Designing a minibinder against a Thermotogae HTH merR-type domain-containing protein

The target is an HTH merR-type domain-containing protein from Thermotogae.

Target sequence: MQTGRPVSVQPTKTIPGSFPLQNGFVDISEVARKAGFHCPFMVSRRVWEDVITPDDTARMYGQTESARLWDLMESFRNEALKGRVDKMSFALIVMSGQRRPKLVLLKSHLKEQTDGRRGIVITLPDEN

Starting binder sequence: MDYLTKEVLEEIVEIIQEEGFTDPEDVYELFREHVKTPEQYEDFLSEMRHIIPQIQRLQAMIAA

A model of the two together, with the target as the first chain:
């Protein structure tokens, strides 16, 4: 049964669930909040597609976007606790399509968002 | 951990999963040529304490 909600906004291309894609970034602020970070927290589209989204093999072993996001938050916290908060590189370990752990390097930047708040943006090393 | 290249980090991950290391110091002994200062040494051990459990968890998922 459909509700009578007035959803008149044009459909946006969103990643399923609670992770909408906005201007080339995916907002993961809710996961970050659960991990103790109370600021806007975004990942680039490339990070979402290439790192957070499991391939078919990884899904067969039980990998999910949510589990990988949580691992990203823990890896970010580990590096942030070293006292480098405005920009940093950190490593994330994921299950690869070859049935083995794989290292992925990520970068984070503290960046002013369009609403004037300071937030965290996660990108691949070869993104600006 | 800017003192480690991506290639060295990938080697570290491979060795940890192949050898089954649980002690960060054992990893350090294999890669000590890349660690030059006391600050880097502490950072290296801290990173291994984080990485080793992640590798172990993922390996357990494969074995299950």
């Amino acid at each position: 049964m459909q509700t009578g909600r007035p959803v008149s906004v044009q459909p946006t291309k969103t990643i399923p669930g609670s992770f909408p894609l906005q201007n080339g970034f995916v907002d993961i602020s809710e996961v970050a909040r659960k991990a103790g970070f109370h600021c806007p927290f975004m990942v680039s589209r490339r990070v979402w597609e290439d790192v957070i989204t499991p391939d078919d093999t990884a899904r067969m072993y039980g990998q999910t976007e949510s589990a990988r996001l949580w691992d990203l938050m823990e890896s970010f916290r580990n590096e942030a606790l070293k006292g480098r908060v405005d920009k940093m590189s950190f490593a994330l370990i994921v299950m690869s399509g070859q049935r083995r752990p794989k290292l992925v390097l990520l970068k984070s930047h503290l960046k002013e968002q369009t609403d004037g708040r300071r937030g965290i943006v996660i990108t691949l090393p070869d993104e600006n | 951990m800017d003192y480690l290249t991506k290639e060295v980090l990938e080697e570290i991950v491979e060795i940890i999963q192949e050898e089954g290391f649980t002690d960060p110091e054992d990893v350090y002994e294999l890669f000590r040529e890349h660690v030059k200062t006391p600050e880097q040494y502490e950072d290296f051990l801290s990173e291994m304490r984080h990485i080793i459990p992640q590798i172990q968890r993922l390996q357990a998922m494969i074995a299950a």

All structures and binding effects described here are computational predictions, with no experimental measurements behind them.

What happens when the starting binder takes methionine in place of Ile55 and tyrosine in place of Arg57, both in helix 3?

Prediction: This design is expected to be a much weaker binder. Originally, Ile55 rests against target Pro101 and Arg57 forms a salt bridge with target Asp71. With both replaced, the binder cannot be placed reliably on the target, so contacts cannot show which substitution is responsible. The starting binder remains the parent, the best design so far on which the next is built.

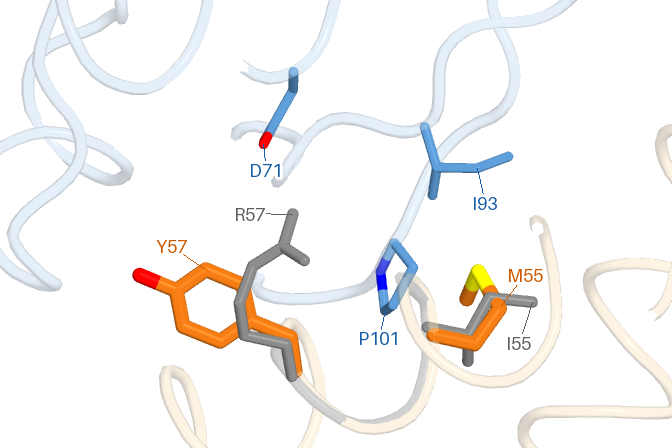
Methionine in place of binder Ile55 and tyrosine in place of Arg57, overlaid on the parent's pose, with old side chains gray, new ones orange, and target Asp71, Ile93 and Pro101 blue. Dashes in these pictures mark polar contacts in a single prediction; the text goes by what most predictions agree on, which may be fewer bonds.

What does leucine in place of Glu47 do in the binder's helix 3?

Prediction: It is predicted to boost binding greatly. Glu47 hydrogen-bonds to target Asn78 and pairs with target Lys82, but also sits near the negative charge of target Glu79. Leucine only grazes Asn78, which suggests that removing the repulsion is worth more than those polar contacts. Elsewhere, binder Met1 gains contact with target Glu79 and Ser89, and binder Gln17 hydrogen-bonds to target Arg100. This design becomes the parent.

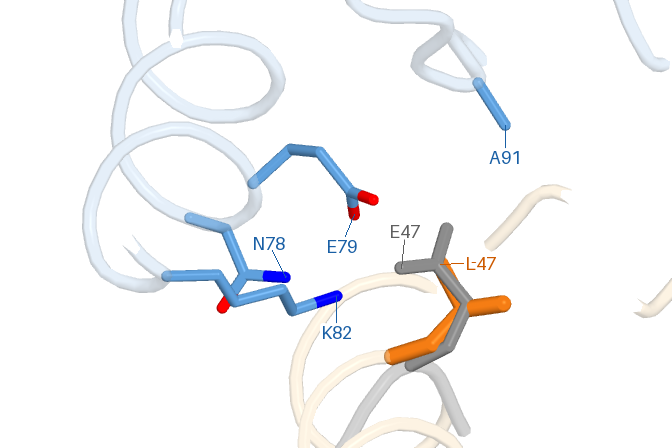
Leucine in place of binder Glu47, with target Asn78, Glu79, Lys82 and Ala91.

How does the binder fare with tyrosine in place of Lys6, in helix 1?

Prediction: A weaker binder is expected. Lys6 lies against target Leu105. Tyrosine keeps that contact, touches target Leu103 and hydrogen-bonds to its backbone, while the bond between binder Gln17 and target Arg100 disappears. The extra local contacts do not add up to a better design, and Lys6 stays.

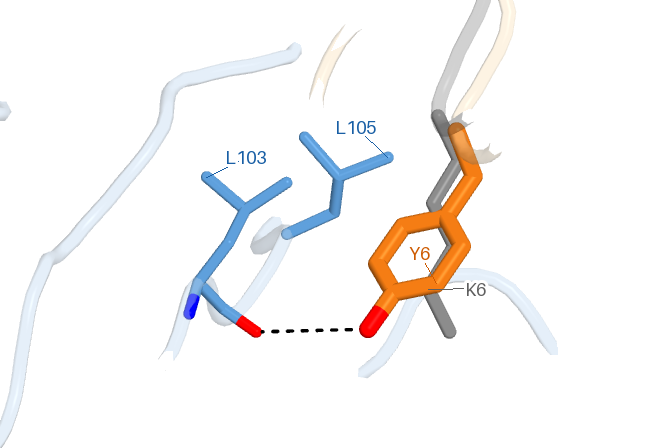
Tyrosine in place of binder Lys6, beside target Leu103 and Leu105.

What if the binder's helix 3 carries isoleucine in place of His50 and phenylalanine in place of Ile62?

Prediction: Binding is expected to stay about the same. His50 touches target Glu74, Ser75 and Asn78 and hydrogen-bonds to Ser75, whereas isoleucine reaches only Asn78. Phenylalanine keeps Ile62's contacts with target Met95 and Arg99 and trades Arg100 for Tyr61, while binder Met61 gains contact with target Gln63. The substitutions may each be neutral or may cancel out, and neither is kept.

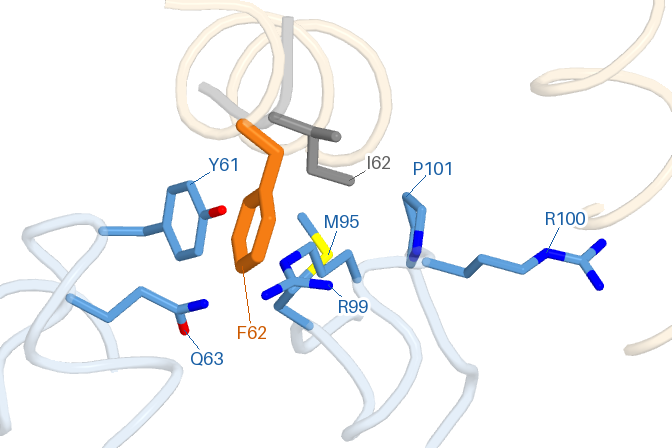
Phenylalanine in place of binder Ile62, among target Tyr61, Met95, Arg99 and Arg100.

What is the effect of alanine in place of Lys6 in the binder's helix 1?

Prediction: This substitution is predicted to diminish binding sharply. Alanine loses the contact with target Leu105 and finds no lasting replacement. Binder Met1 also parts from target Glu79 and Ala91, and binder Gln17 loses its bond to target Arg100, although binder Val13 now meets target Pro101. Lysine's long side chain may help seat this end of the binder. The parent is retained.

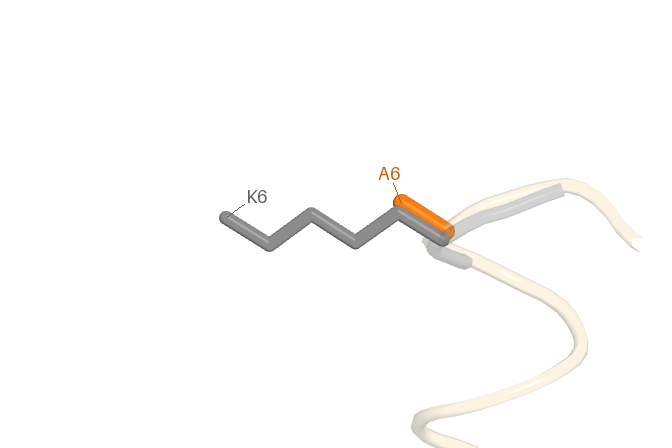
Alanine in place of binder Lys6, with the parent overlaid on the new pose and no target residue near enough to draw.

What comes of tyrosine in place of Arg57 on its own, in the binder's helix 3?

Prediction: The design is expected to be a weaker binder. Arginine's salt bridge with target Asp71 is lost, and tyrosine makes no consistent contact. The cost could come from the missing charge, from a bulky ring that suits the site poorly, or from both. The drop is smaller than when methionine at 55 accompanies it, though the parents differ. Arg57 stays.

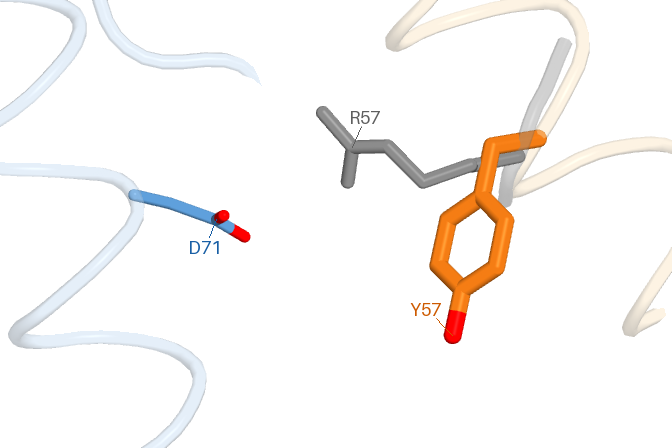
Tyrosine in place of binder Arg57, with target Asp71.

How about phenylalanine in place of Lys6, in the binder's helix 1?

Prediction: Phenylalanine is predicted to diminish binding. It keeps lysine's contact with target Leu105 and adds Leu103, so the contacts alone do not explain the result. With both rings and alanine falling short, the position seems to prefer something long, flexible or positively charged. The parent keeps its lysine.

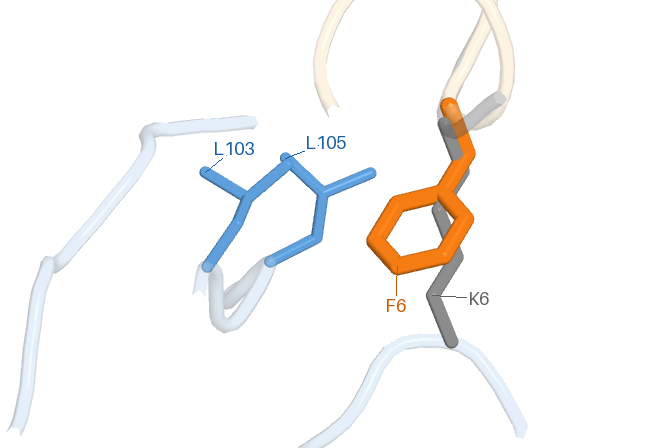
Phenylalanine in place of binder Lys6, next to target Leu103 and Leu105.

What follows from isoleucine in place of Leu58, in the binder's helix 3?

Prediction: A stronger binder is expected. Both side chains nestle against target Ile93, Val94, Met95 and Pro101, but isoleucine branches closer to the backbone and may fit this hydrophobic patch better. Binder Gln54 gains a hydrogen bond to the backbone of target Ile93. Meanwhile, binder Gln17 loses its bonds to target Arg100 and the Pro101 backbone, and binder Gln59 leaves that proline. This design is the new parent.

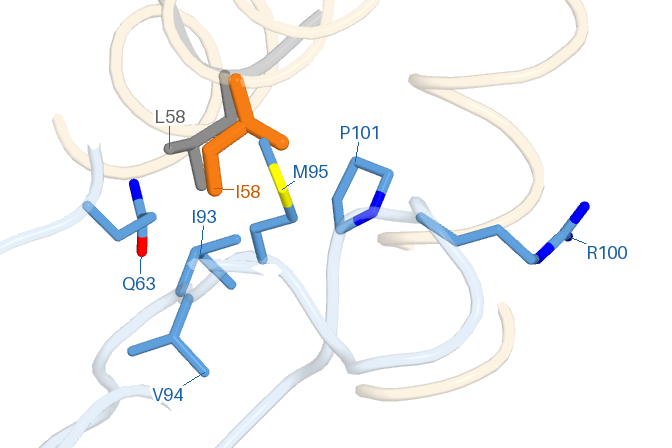
Isoleucine in place of binder Leu58, with target Ile93, Val94, Met95 and Pro101.

And with glutamine in place of the binder's new Ile58?

Prediction: This is expected to be a far weaker binder. Glutamine touches target Met95 and hydrogen-bonds to its backbone, but gives up target Ile93, Val94 and Pro101. A polar amide is probably a poor exchange for a branched hydrocarbon that covers the nonpolar patch. Ile58 is kept.

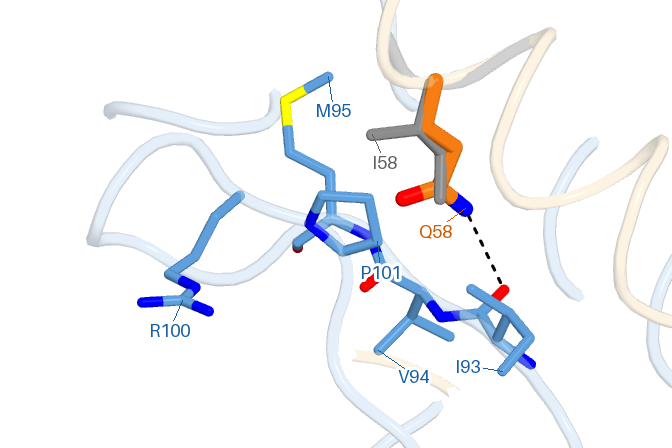
Glutamine in place of binder Ile58, with target Ile93, Val94, Met95 and Pro101.

What does alanine in place of Gln17 do in the binder's helix 1?

Prediction: It is predicted to leave binding essentially unchanged. Alanine touches target Pro101 just as glutamine does, suggesting that the amide matters little in this parent. Binder Gln59 regains contact with target Pro101, while binder Met61 loses target Gly62. The substitution is not carried forward.

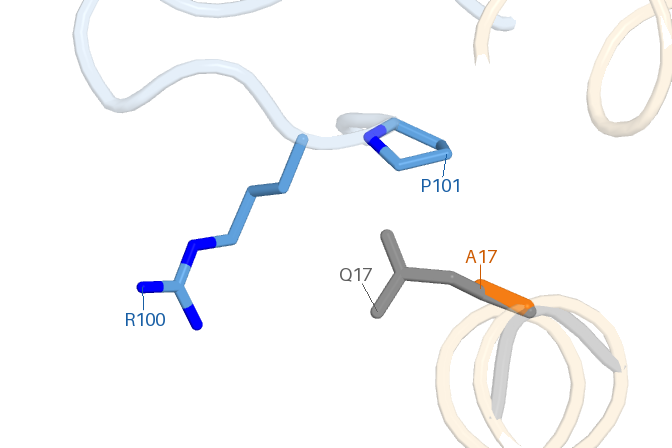
Alanine in place of binder Gln17, near target Arg100 and Pro101.

What happens with valine in place of His50 and glutamine in place of Met61, both in the binder's helix 3?

Prediction: Together they are predicted to boost binding. Valine stays against target Ser75 and Asn78, without histidine's hydrogen bond or its contact with target Glu74. Where Met61 simply touches target Gly62, glutamine hydrogen-bonds to that residue's backbone and to Gln63 in the same target loop. Binder Gln54 also gains contact with target Asp71 and a bond to its backbone. Either substitution could account for the improvement, and both pass into the new parent.

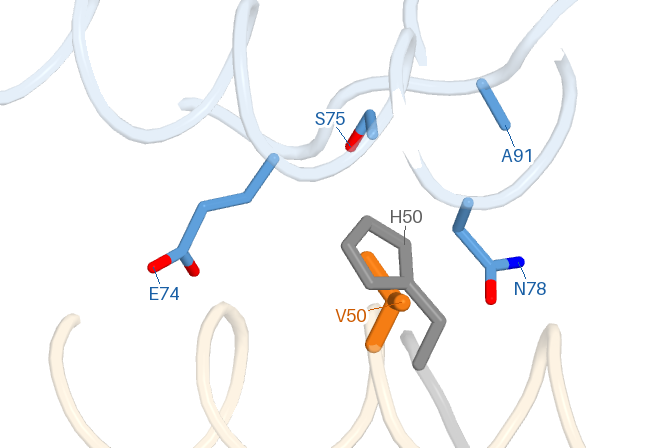
Valine in place of binder His50, with target Glu74, Ser75, Asn78 and Ala91.

How does the binder respond to asparagine in place of Glu14, in helix 1, with glycine in place of Arg57, in helix 3?

Prediction: Little change in binding is expected. The salt bridges from Glu14 to target Arg100 and from Arg57 to target Asp71 both vanish, leaving asparagine just brushing Arg100 and glycine without a stable partner. Target Lys82 gains hydrogen bonds with binder Ser46 and the backbone of binder Asp43, while the backbone of binder Met1 loses its bond to target Glu79. Neither salt bridge looks indispensable, though the new bonds may compensate. The parent stands.

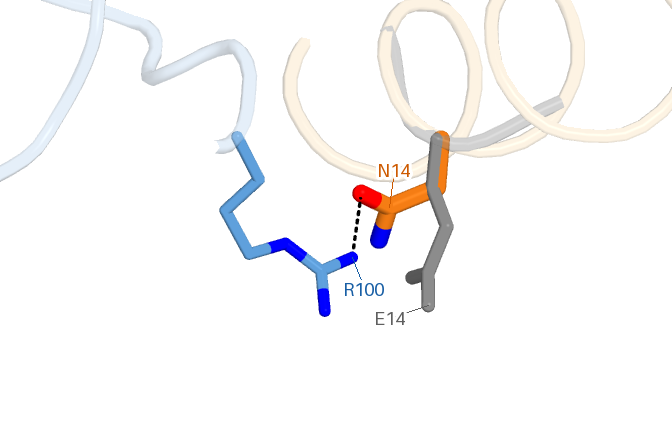
Asparagine in place of binder Glu14, beside target Arg100.

What if the binder has isoleucine in place of Gln17, in helix 1, and methionine in place of Gln61, in helix 3?

Prediction: This design is expected to bind about as well as the parent. Isoleucine keeps the contact with target Pro101 and adds Arg100. Methionine touches target Gly62 but forfeits glutamine's hydrogen bonds to that loop. The backbone of binder Ser46 gains a bond to target Asn78, and binder Glu10 loses target Leu103. Either Gln61's bonds matter little or Ile17 offsets their loss. Neither substitution is adopted.

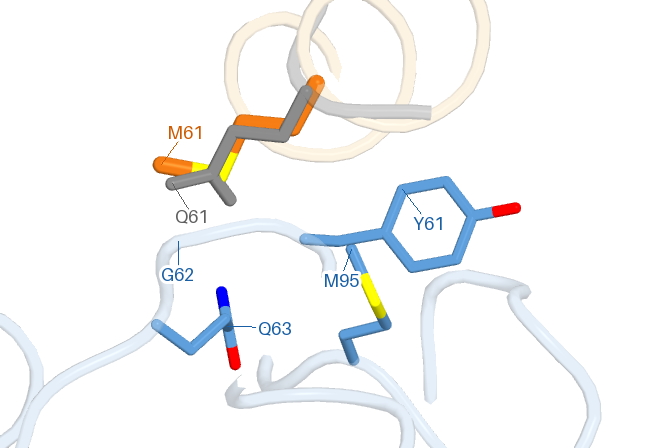
Methionine in place of binder Gln61, with target Tyr61, Gly62, Gln63 and Met95.

What is the effect of alanine in place of Leu9, in the binder's helix 1?

Prediction: The substitution is predicted to diminish binding. Alanine still touches target Leu103, but offers less hydrophobic surface. Binder Met1 loses its hold on target Glu79 and Ser89, although the backbone of binder Ser46 gains a bond to target Asn78. Leucine's bulk may both cover the target strand and help position the binder's N-terminus. Leu9 remains.

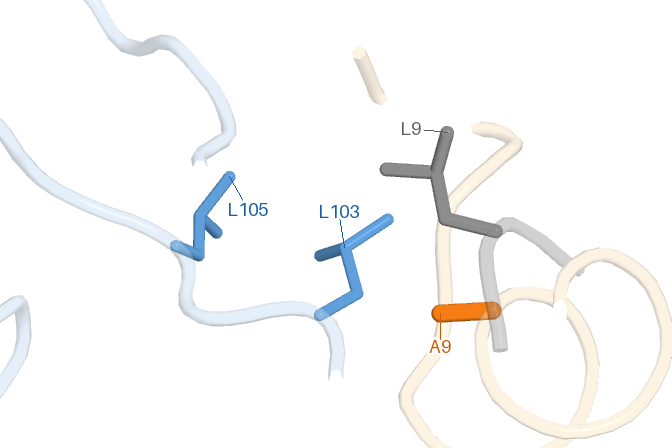
Alanine in place of binder Leu9, with target Leu103 and Leu105.

What comes of aspartate in place of Glu10 and leucine in place of Asp43, in the binder's helices 1 and 3 respectively?

Prediction: Binding is predicted to hold roughly steady. The shorter aspartate scarcely reaches target Leu103, on which Glu10 rests. Leucine gives up Asp43's salt bridge with target Lys82 and makes no persistent contact. Binder Lys6 picks up target Leu103, perhaps filling in for Glu10, and binder Met1 loses target Ser89. This salt bridge also seems dispensable, at least in this combination. The parent is unchanged.

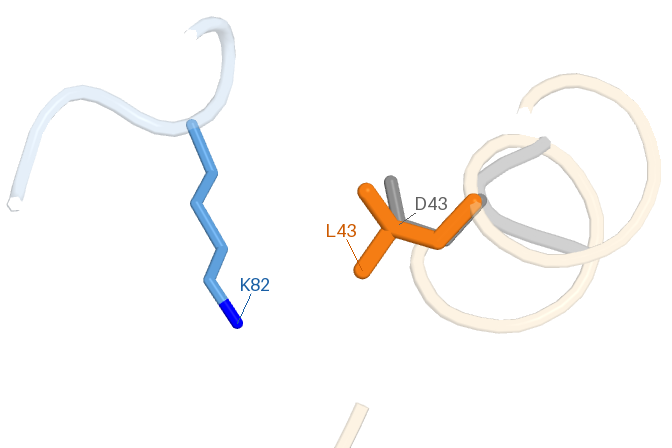
Leucine in place of binder Asp43, with target Lys82.

How about asparagine in place of Ser46, in the binder's helix 3?

Prediction: A binder of similar strength is expected. Serine hydrogen-bonds to target Asn78, which the new side chain only skims, and the backbone bond from binder Met1 to target Glu79 is lost too. These bonds appear to contribute little, perhaps because water can satisfy the same groups. Ser46 stays.

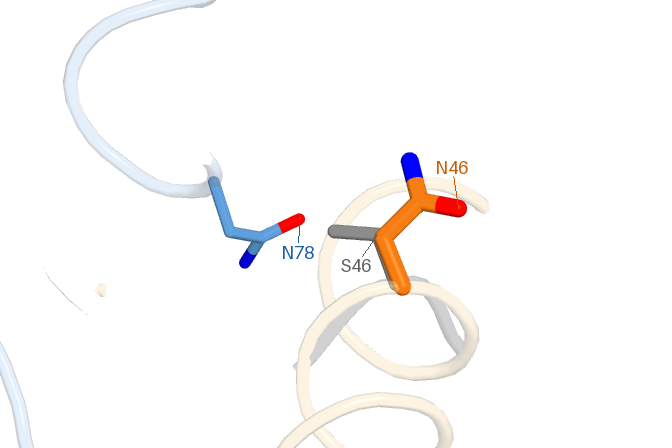
Asparagine in place of binder Ser46, near target Asn78.

What does tryptophan in place of Ile62 do, near the end of the binder's helix 3?

Prediction: It is expected to make a weaker binder. Isoleucine contacts target Met95 and Arg99. Tryptophan keeps Arg99 and hydrogen-bonds to its backbone but loses Met95, and binder Met1 loses its backbone bond to target Glu79. The earlier design with phenylalanine here keeps Met95 and holds level, so that hydrophobic contact may matter more than the added bond. Ile62 is retained.

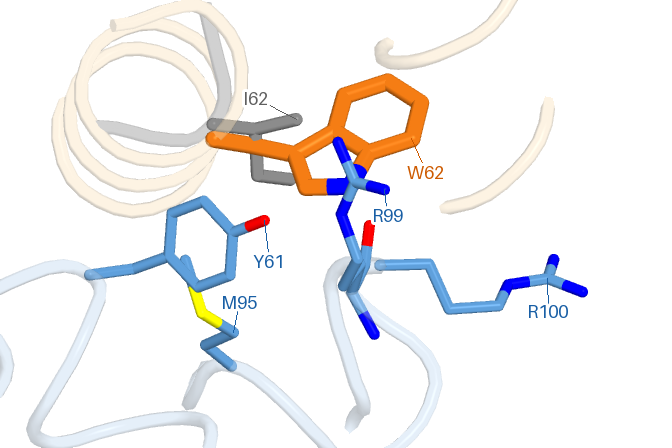
Tryptophan in place of binder Ile62, with target Tyr61, Met95, Arg99 and Arg100.

What happens with arginine in place of Ile51, in the binder's helix 3?

Prediction: Arginine is predicted to diminish binding. It keeps isoleucine's contact with target Ile93, adds Ala91, and hydrogen-bonds to target Ser75 and the Ala91 backbone. However, binder Val50 loses target Ser75, and binder Gln54 loses its bond to the backbone of target Ile93. Fitting a long, charged side chain against this largely nonpolar spot probably costs more than the new bonds return. The parent keeps Ile51.

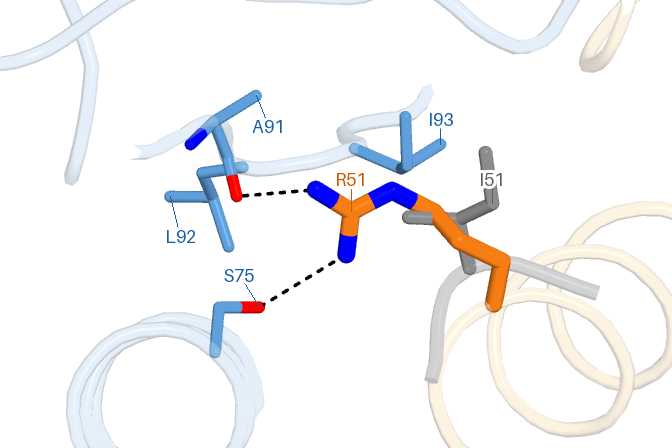
Arginine in place of binder Ile51, with target Ser75, Ala91, Leu92 and Ile93.

The best design overall carries leucine in place of Glu47, valine in place of His50, isoleucine in place of Leu58 and glutamine in place of Met61. It is expected to be a much stronger binder than the starting design, and its interface is modelled with confidence.

Final binder sequence: MDYLTKEVLEEIVEIIQEEGFTDPEDVYELFREHVKTPEQYEDFLSLMRVIIPQIQRIQAQIAA

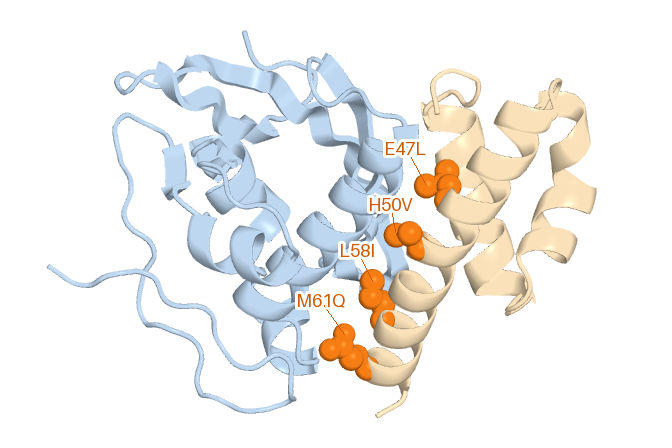
The whole final complex, with the target pale blue, the binder pale orange and the side chains that differ from the start as orange spheres.

What does this target want from a binder?

The predictions favor branched hydrophobic side chains on helix 3, where binder Ile51, Ile55, Ile58 and Ile62 together cover target Ile93, Val94, Met95 and Pro101. At binder position 58, isoleucine is preferred to leucine and strongly preferred to glutamine. At binder position 47, near target Glu79, uncharged leucine does far better than glutamate. Binder Val50 and Gln61 are favored as a pair, and binder Gln54 supplies hydrogen bonds beside the hydrophobic patch, although its role is untested. On helix 1, the predictions favor a long lysine at 6 and a bulky leucine at 9, against target Leu105 and Leu103 respectively.

Binder positions 17 and 46 tolerate the changes tried, and the salt bridges from 14, 43 and 57 can be lost in certain paired substitutions. The predictions argue against alanine or aromatic rings at binder position 6, alanine at 9, arginine at 51, tyrosine at 57 and tryptophan at 62. Above all, they discourage giving up hydrophobic fit along the target's strands for the sake of an extra hydrogen bond.